A cysteine in a loop between a helix and a strand is the most distinctive residue of this site on the iron donor protein CyaY from Pajaroellobacter abortibovis. Much of the surface around it is charged, with acidic side chains interspersed with arginines. The binder is a nanobody, numbered sequentially along its chain rather than by an antibody convention. All structures and binding effects here come from computation, not experiment.

Target sequence: MGRDMESIIYDRRVEDVFRRLDKGLEKVDCSLVDYNREEDVVKMTFRNGKQCVLNTRRAASQIWLAARAKGWHFSYDEASGQWIDGKHGRMELFSTIASIVQEESGLVLQWGE

Starting nanobody: QVQLVESGGGLVQAGGSLRLSCAASGFTGSINLMRWYRQAPGKEREWVAAIKVKLDKTYYADSVKGRFTISRDNAKNTVYLQMNSLKPEDTAVYYCNVPSRRSSRSLYNYWGQGTQVTVSA

The predicted pose of the binder on its target:
Amino acid sequence: MGRDMESIIYDRRVEDVFRRLDKGLEKVDCSLVDYNREEDVVKMTFRNGKQCVLNTRRAASQIWLAARAKGWHFSYDEASGQWIDGKHGRMELFSTIASIVQEESGLVLQWGE
Amino acid sequence: QVQLVESGGGLVQAGGSLRLSCAASGFTGSINLMRWYRQAPGKEREWVAAIKVKLDKTYYADSVKGRFTISRDNAKNTVYLQMNSLKPEDTAVYYCNVPSRRSSRSLYNYWGQGTQVTVSA
């Protein structure tokens, strides 16, 4: 049952991520980024047909992102309160998504912190 | 019980017009986004148009911009697609899509059954 507490914390942190994504993308031009979220999957489709896909990985307490033939595995960093990909040196989840969106669509996302 | 019901499809000559409707019912929460997609034979489903209800803003794919108009009945959960200057390449099954929250964590995409639009040369 110790994993029940860990799972609850993970679920709350993921809910915060989804809330922030929904908010940041609610006002964007749909012709530049078609944002779809269903269950544990977020899919952003750009004008050229390329996609950025975010999946939750509850068993690993991670969030996975795939775009540009690359993958990121973000873990929650307690000290910073951010989702960090250690594989790519300290890339933060929301700034990584903003970079992908800017490259693929030209949009500059505002995350509303 | 959530339902999306499309209507208004049919056969029309190139240069003609059709108006599609999508009536949404059974949603417990507010509807903030309504979209049209289409799928031609042998092709993947593609996005066509969207209306963001709170912003009162409409968006279009490049292939239909200037020819199609998405709109909504402000008093009802019904979205329309006015299709003018139709071309044979607009031939497809047109689908209505509405994302809605099922829980605090879940956003679910609801789809209609589709309505066929056929544009003859």

In the starting model, the cysteine, target C30, lies against the binder's framework W47 and its CDR2 residues A50, K52 and Y59. Binder R35 and Y37 meet D34 on the neighboring target strand. CDR3 reaches further along that strand and across to the helix, where binder R101 and R105 form salt bridges with target D22 and D11.

The first variant changes two CDR3 residues, Y to F at position 108 and N to D at position 109. Y108 only grazes target E38, and N109 lightly brushes N36, R37 and E38. Predicted affinity is lower. F108 now rests against E38, and D109 lies on N36 and makes a backbone hydrogen bond with R37, while binder K52 loses touch with C30. A new carboxylate near E38 may be costly, but the added contacts do not explain the decline. The starting design stays.

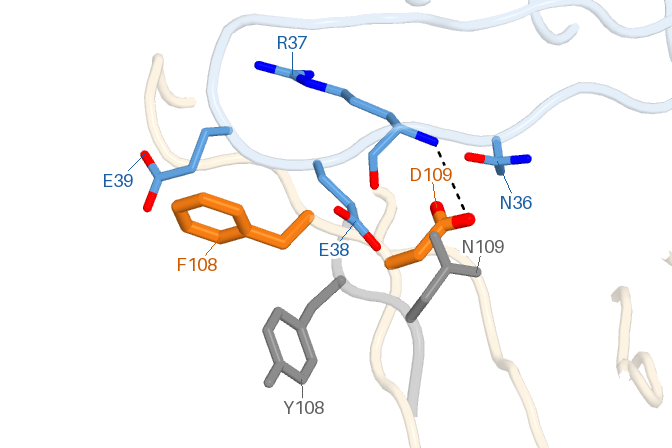
Y to F at 108 and N to D at 109 beside target N36, R37, E38 and E39, with old side chains gray, new ones orange and target residues blue. The close-ups each come from a single predicted structure, whose polar contacts are dashed; the text follows the consensus of the predictions, so the two can differ.

The next variant combines L to F at position 55 in CDR2 with R to Y at position 101 and L to D at position 107 in CDR3. L55 leans on target K27, R101 pairs with D22, and L107 lies against R37 while bonding to the backbone of E39. Together they are predicted to diminish binding greatly, and no reliable complex emerges. Removing a positive charge and adding a negative one plausibly suits this acidic surface poorly, though no single mutation can be blamed.

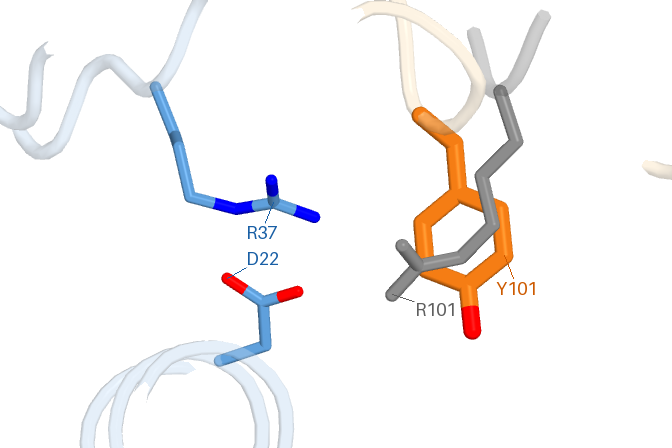
R to Y at 101, overlaid on the earlier pose, with target D22 and R37.

Again from the start, CDR3 receives P to S at position 99, S to G at position 104 and Y to F at position 108. P99 has no stable contact, S104 barely reaches target E15, and Y108 grazes E38. Predicted affinity is much higher. The backbone of G104 hydrogen-bonds to target R19, F108 settles against R37 and E39, and S99 stays clear of the target. Binder R101 and R105 give up their bridges to D22 and D11, which suggests that the loop is reseated. Glycine may permit the needed bend, and phenylalanine can cover the nonpolar stems of charged side chains. The credit belongs to the group, and all three mutations carry forward.

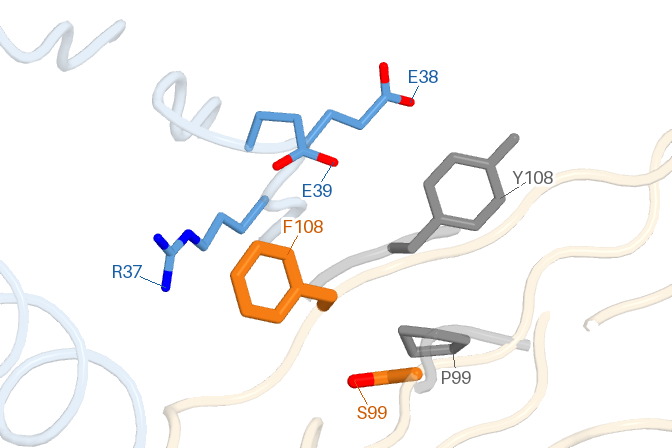
Y to F at 108 and P to S at 99, with target R37, E38 and E39.

On this new base come Y to N at position 59 and G to Y at position 104. Y59 covers target D29 and C30, and G104 has its backbone bond to R19. The pair is predicted to diminish binding sharply, leaving the binder without a dependable placement. Losing the ring over the cysteine loop could be responsible, as could crowding the helix with a new ring.

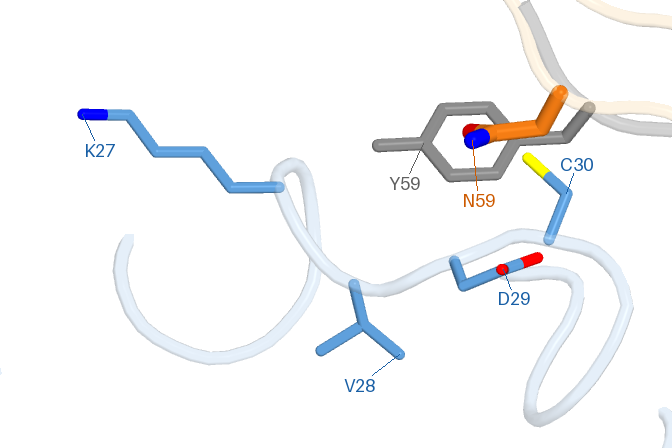
Y to N at 59, with target K27, V28, D29 and C30.

Another variant makes L to W at position 33 in CDR1, G to Q at position 104 and R to H at position 105. L33 just reaches target C30, G104 bonds to R19, and R105 forms a salt bridge with E15. Predicted affinity is far lower, and the model cannot settle on a complex. Histidine is shorter than arginine and mostly neutral, so it would replace that bridge poorly. The added bulk at 33 and 104 is also suspect.

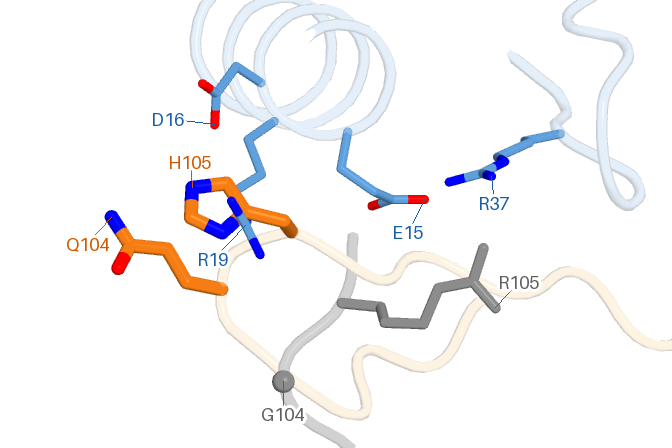
R to H at 105 and G to Q at 104, overlaid on the earlier pose, with target E15, D16, R19 and R37.

G to S at position 104 and F to Y at position 108 restore two starting residues, replacing the glycine at target R19 and the ring on R37 and E39. Predicted affinity is much lower. Neither restored residue holds a stable contact, and binder S106 loses a backbone hydrogen bond to target E15. S99 is still present, so it cannot sustain the earlier gain by itself. The loop apparently depends on G104, F108 or both.

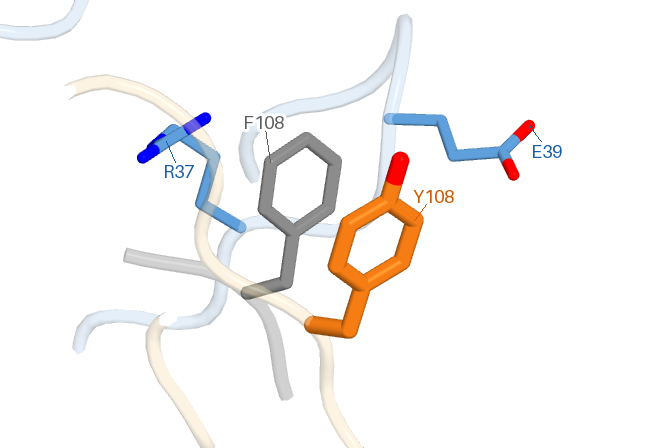
F to Y at 108, with target R37 and E39.

Next come S to A at position 100 and S to G at position 103, at CDR3 serines with no lasting target contact. These mutations are predicted to boost binding. The new residues do not engage the target either, so contacts offer no explanation. They may help the loop adopt its bound shape. Both are kept in the best design so far.

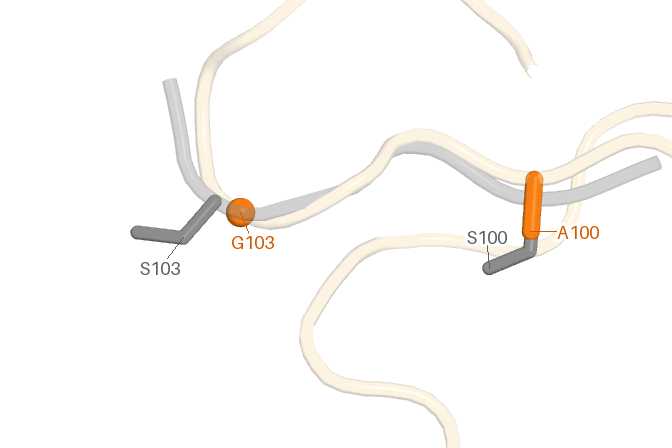
S to A at 100 and S to G at 103, with no target residue near enough to draw.

The following variant has R to I at position 102 and L to I at position 107. In the current model, R102 forms a salt bridge with target E39, and L107 rests on D22 and hydrogen-bonds to it through the backbone. Predicted affinity is lower. I107 reproduces the leucine's contacts, whereas I102 finds no steady partner. The lost salt bridge is the likelier cost, and the variant is set aside.

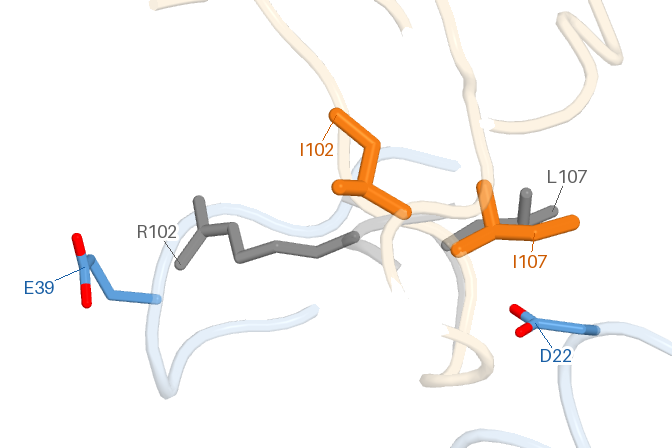
L to I at 107 and R to I at 102, with target D22 and E39.

N to D at position 109 is now tested alone. N109 lies against target N36 and hydrogen-bonds to the backbone of R37. This time the mutation is predicted to boost binding. D109 keeps those contacts, adds a hydrogen bond to N36 and presses against R37, while binder R35 and N97 release their bonds to N36. Aspartate has nearly the shape of asparagine, and its charge beside R37 may outweigh repulsion from E38. The same mutation was part of a weaker predicted binder in the first variant, so its value probably depends on the surrounding loop. D109 joins the best design so far.

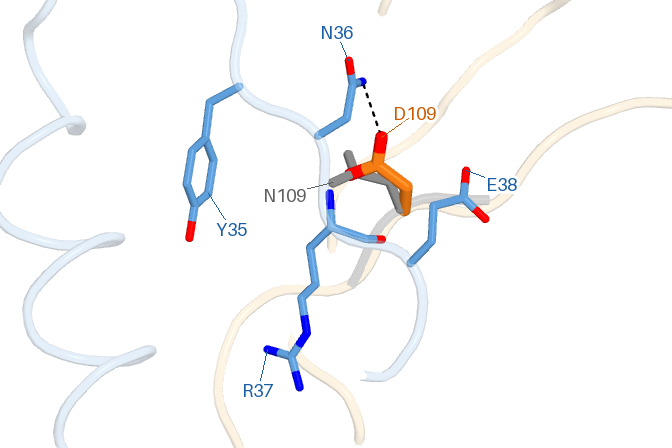
N to D at 109, with target Y35, N36, R37 and E38.

At the base of CDR3, N to H at position 97 replaces a residue that only skims target N36. Predicted affinity is far lower. H97 gains a hydrogen bond to N36, but binder D109 loses its own. The larger ring may disturb the way D109 sits on the strand, a reminder that a new hydrogen bond can come at a neighbor's expense.

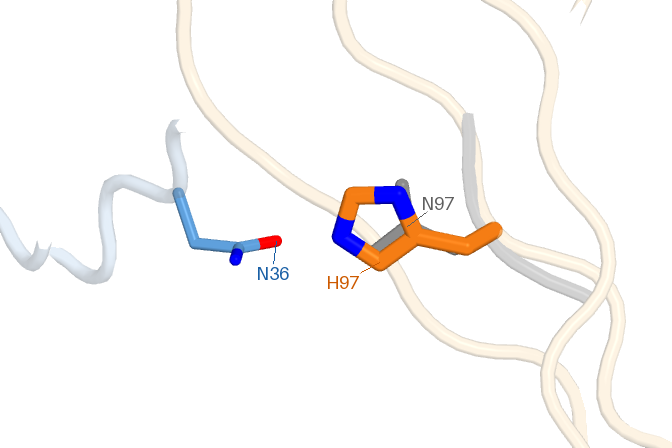
N to H at 97, with target N36.

In CDR1, R to W at position 35 replaces the arginine that pairs with target D34 and bonds to the backbone of Y35. This single mutation is predicted to diminish binding severely, and no trustworthy pose remains. Tryptophan has neither the charge nor the flexible reach of arginine, which likely matter for serving both partners.

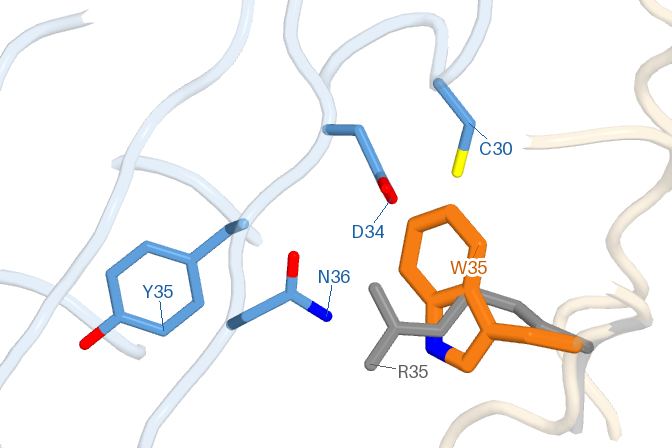
R to W at 35, overlaid on the earlier pose, with target C30, D34, Y35 and N36.

The next pair is K to L at position 52 and S to A at position 106. K52 lies against target C30 and donates hydrogen bonds to the backbone of L25, E26 and V28. S106 bonds to E15 and R37 and nestles against F18 and R19. Predicted affinity is much lower. The binder shifts, with L52 touching only K27 and A106 retaining just its backbone bond to E15 and its contact with F18. Each mutation removes a polar group that was making hydrogen bonds, so either could account for the loss.

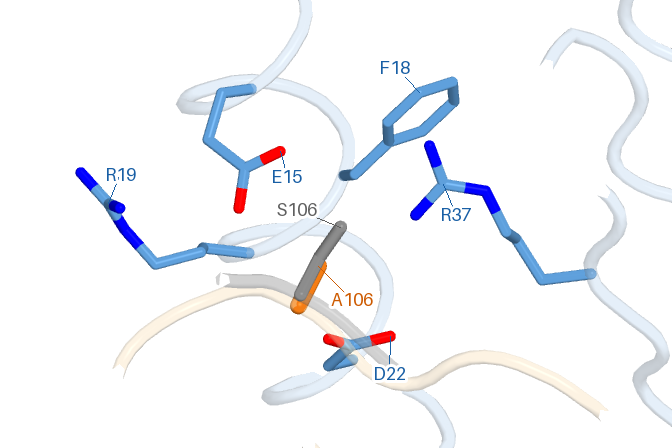
S to A at 106, with target E15, F18, R19, D22 and R37.

Y to K at position 59, F to Q at position 108 and D to E at position 109 arrive together. Y59 covers target D29 and C30, F108 lies on R37 and E39, and D109 holds N36 and R37. The combination is predicted to diminish binding greatly, with no credible docking. Two aromatic surfaces disappear and the acid grows longer, and their effects cannot be separated.

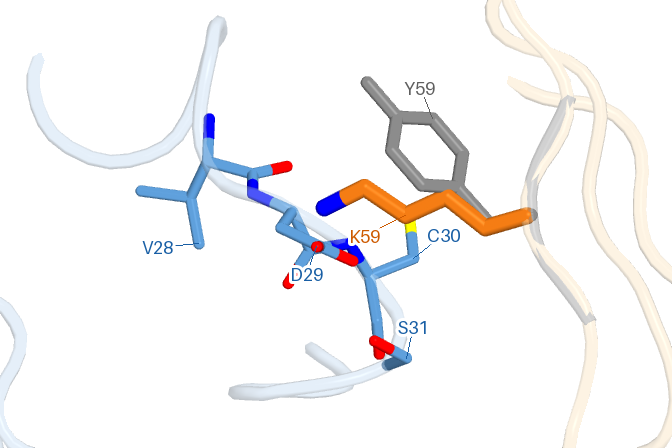
Y to K at 59, overlaid on the earlier pose, with target V28, D29, C30 and S31.

R to H at position 35 is paired with F to Y at position 108, altering the arginine at target D34 and Y35 and the ring on R37 and E39. Predicted affinity is far lower, and the binder's placement becomes uncertain. Histidine, like tryptophan, probably cannot supply the salt bridge, although the added hydroxyl at 108 may contribute.

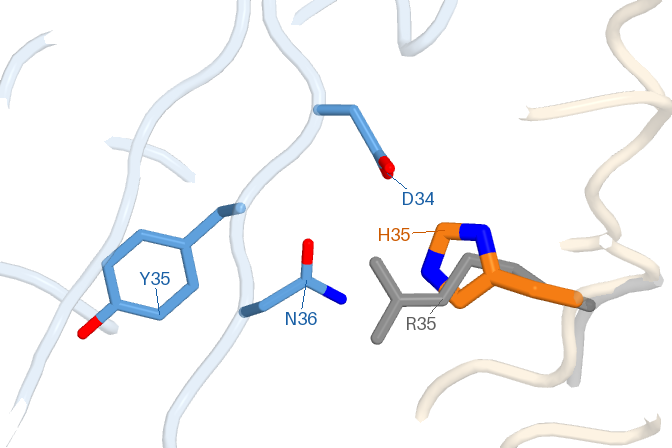
R to H at 35, overlaid on the earlier pose, with target D34, Y35 and N36.

L to I at position 107, where the leucine rests on target D22 and bonds to it through the backbone, now appears by itself. Predicted affinity is essentially unchanged. I107 keeps both interactions, although binder S106 slips off R19. A backbone bond can tolerate such a similar side chain, and the result points further toward position 102 as the cost in the earlier pair. L107 stays.

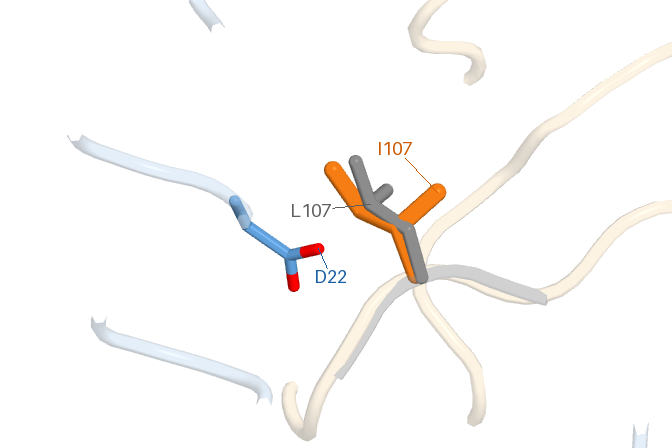
L to I at 107, with target D22.

K to F at position 52 replaces the lysine that touches target C30 and bonds to the backbone of L25, E26 and V28. It is predicted to diminish binding drastically, and no convincing complex forms. Backbone carbonyls left exposed at the end of a helix suit a positively charged donor. Neither phenylalanine nor the earlier leucine provides one, which likely explains why both fare poorly.

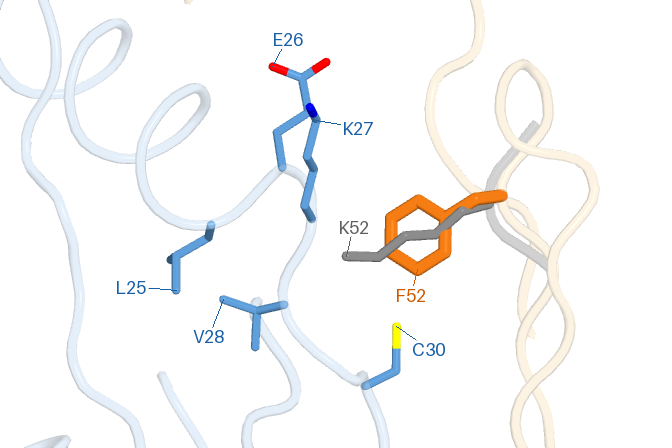
K to F at 52, overlaid on the earlier pose, with target L25, E26, K27, V28 and C30.

D to F at position 109 exchanges the aspartate that hydrogen-bonds to target N36 and R37 and sits near E38. Predicted affinity is lower. F109 lies across Y35, N36 and R37 without those hydrogen bonds, and binder R102 loses its bridge to E39. Broader packing and some new contacts elsewhere apparently do not repay the polar ones lost.

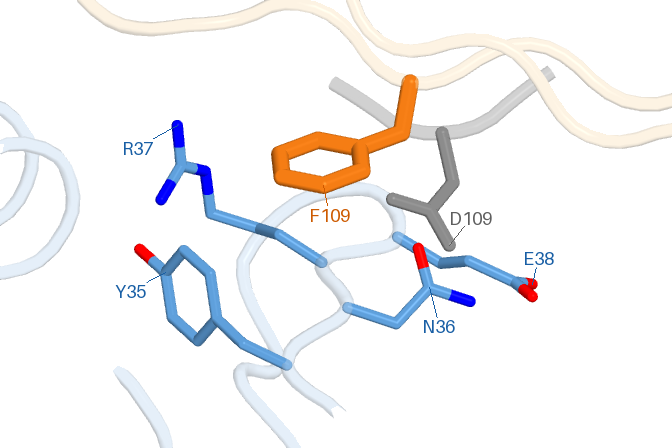
D to F at 109, with target Y35, N36, R37 and E38.

The best design overall is the one that gained D109. It differs from the start only in CDR3, carrying S99, A100, G103, G104, F108 and D109. Its predicted affinity is much higher than that of the start, and its interface is modelled with confidence.

Final nanobody: QVQLVESGGGLVQAGGSLRLSCAASGFTGSINLMRWYRQAPGKEREWVAAIKVKLDKTYYADSVKGRFTISRDNAKNTVYLQMNSLKPEDTAVYYCNVSARRGGRSLFDYWGQGTQVTVSA

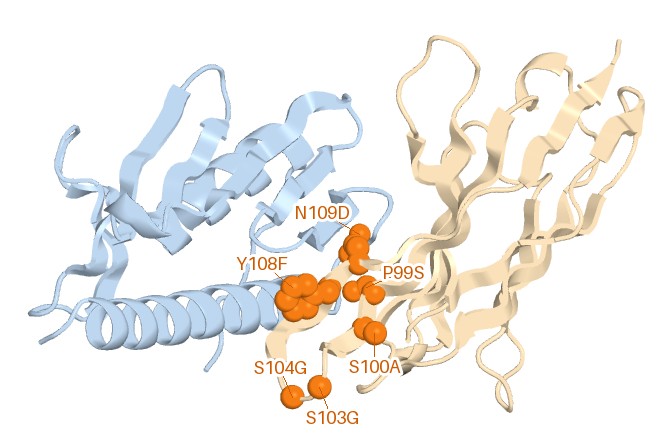
The whole final complex, with the target pale blue, the binder pale orange and side chains that differ from the start as orange spheres.

The predictions favor a binder with long, positively charged side chains at positions 35 and 52: arginine for target D34, and lysine for the backbone of L25, E26 and V28. Evidence for these is strong, since each position fails when mutated alone. Around target C30, the models retain aromatic cover from binder W47 and Y59, though neither is tested in isolation.

Along the target strand, they favor phenylalanine at binder position 108 against R37 and E39, a short aspartate at 109 for N36 and R37, and probably arginine at 102 for E39. Against the helix, the favored loop has glycine at 104 beside R19, arginine at 105 and serine at 106 for E15, and leucine or isoleucine at 107 over D22, with small residues at 100 and 103. Several of these preferences rest on grouped mutations. The predictions argue against histidine at 97, added bulk at 104, a return to tyrosine at 108, and trading charged or hydrogen-bonding side chains for hydrophobic ones on this polar surface.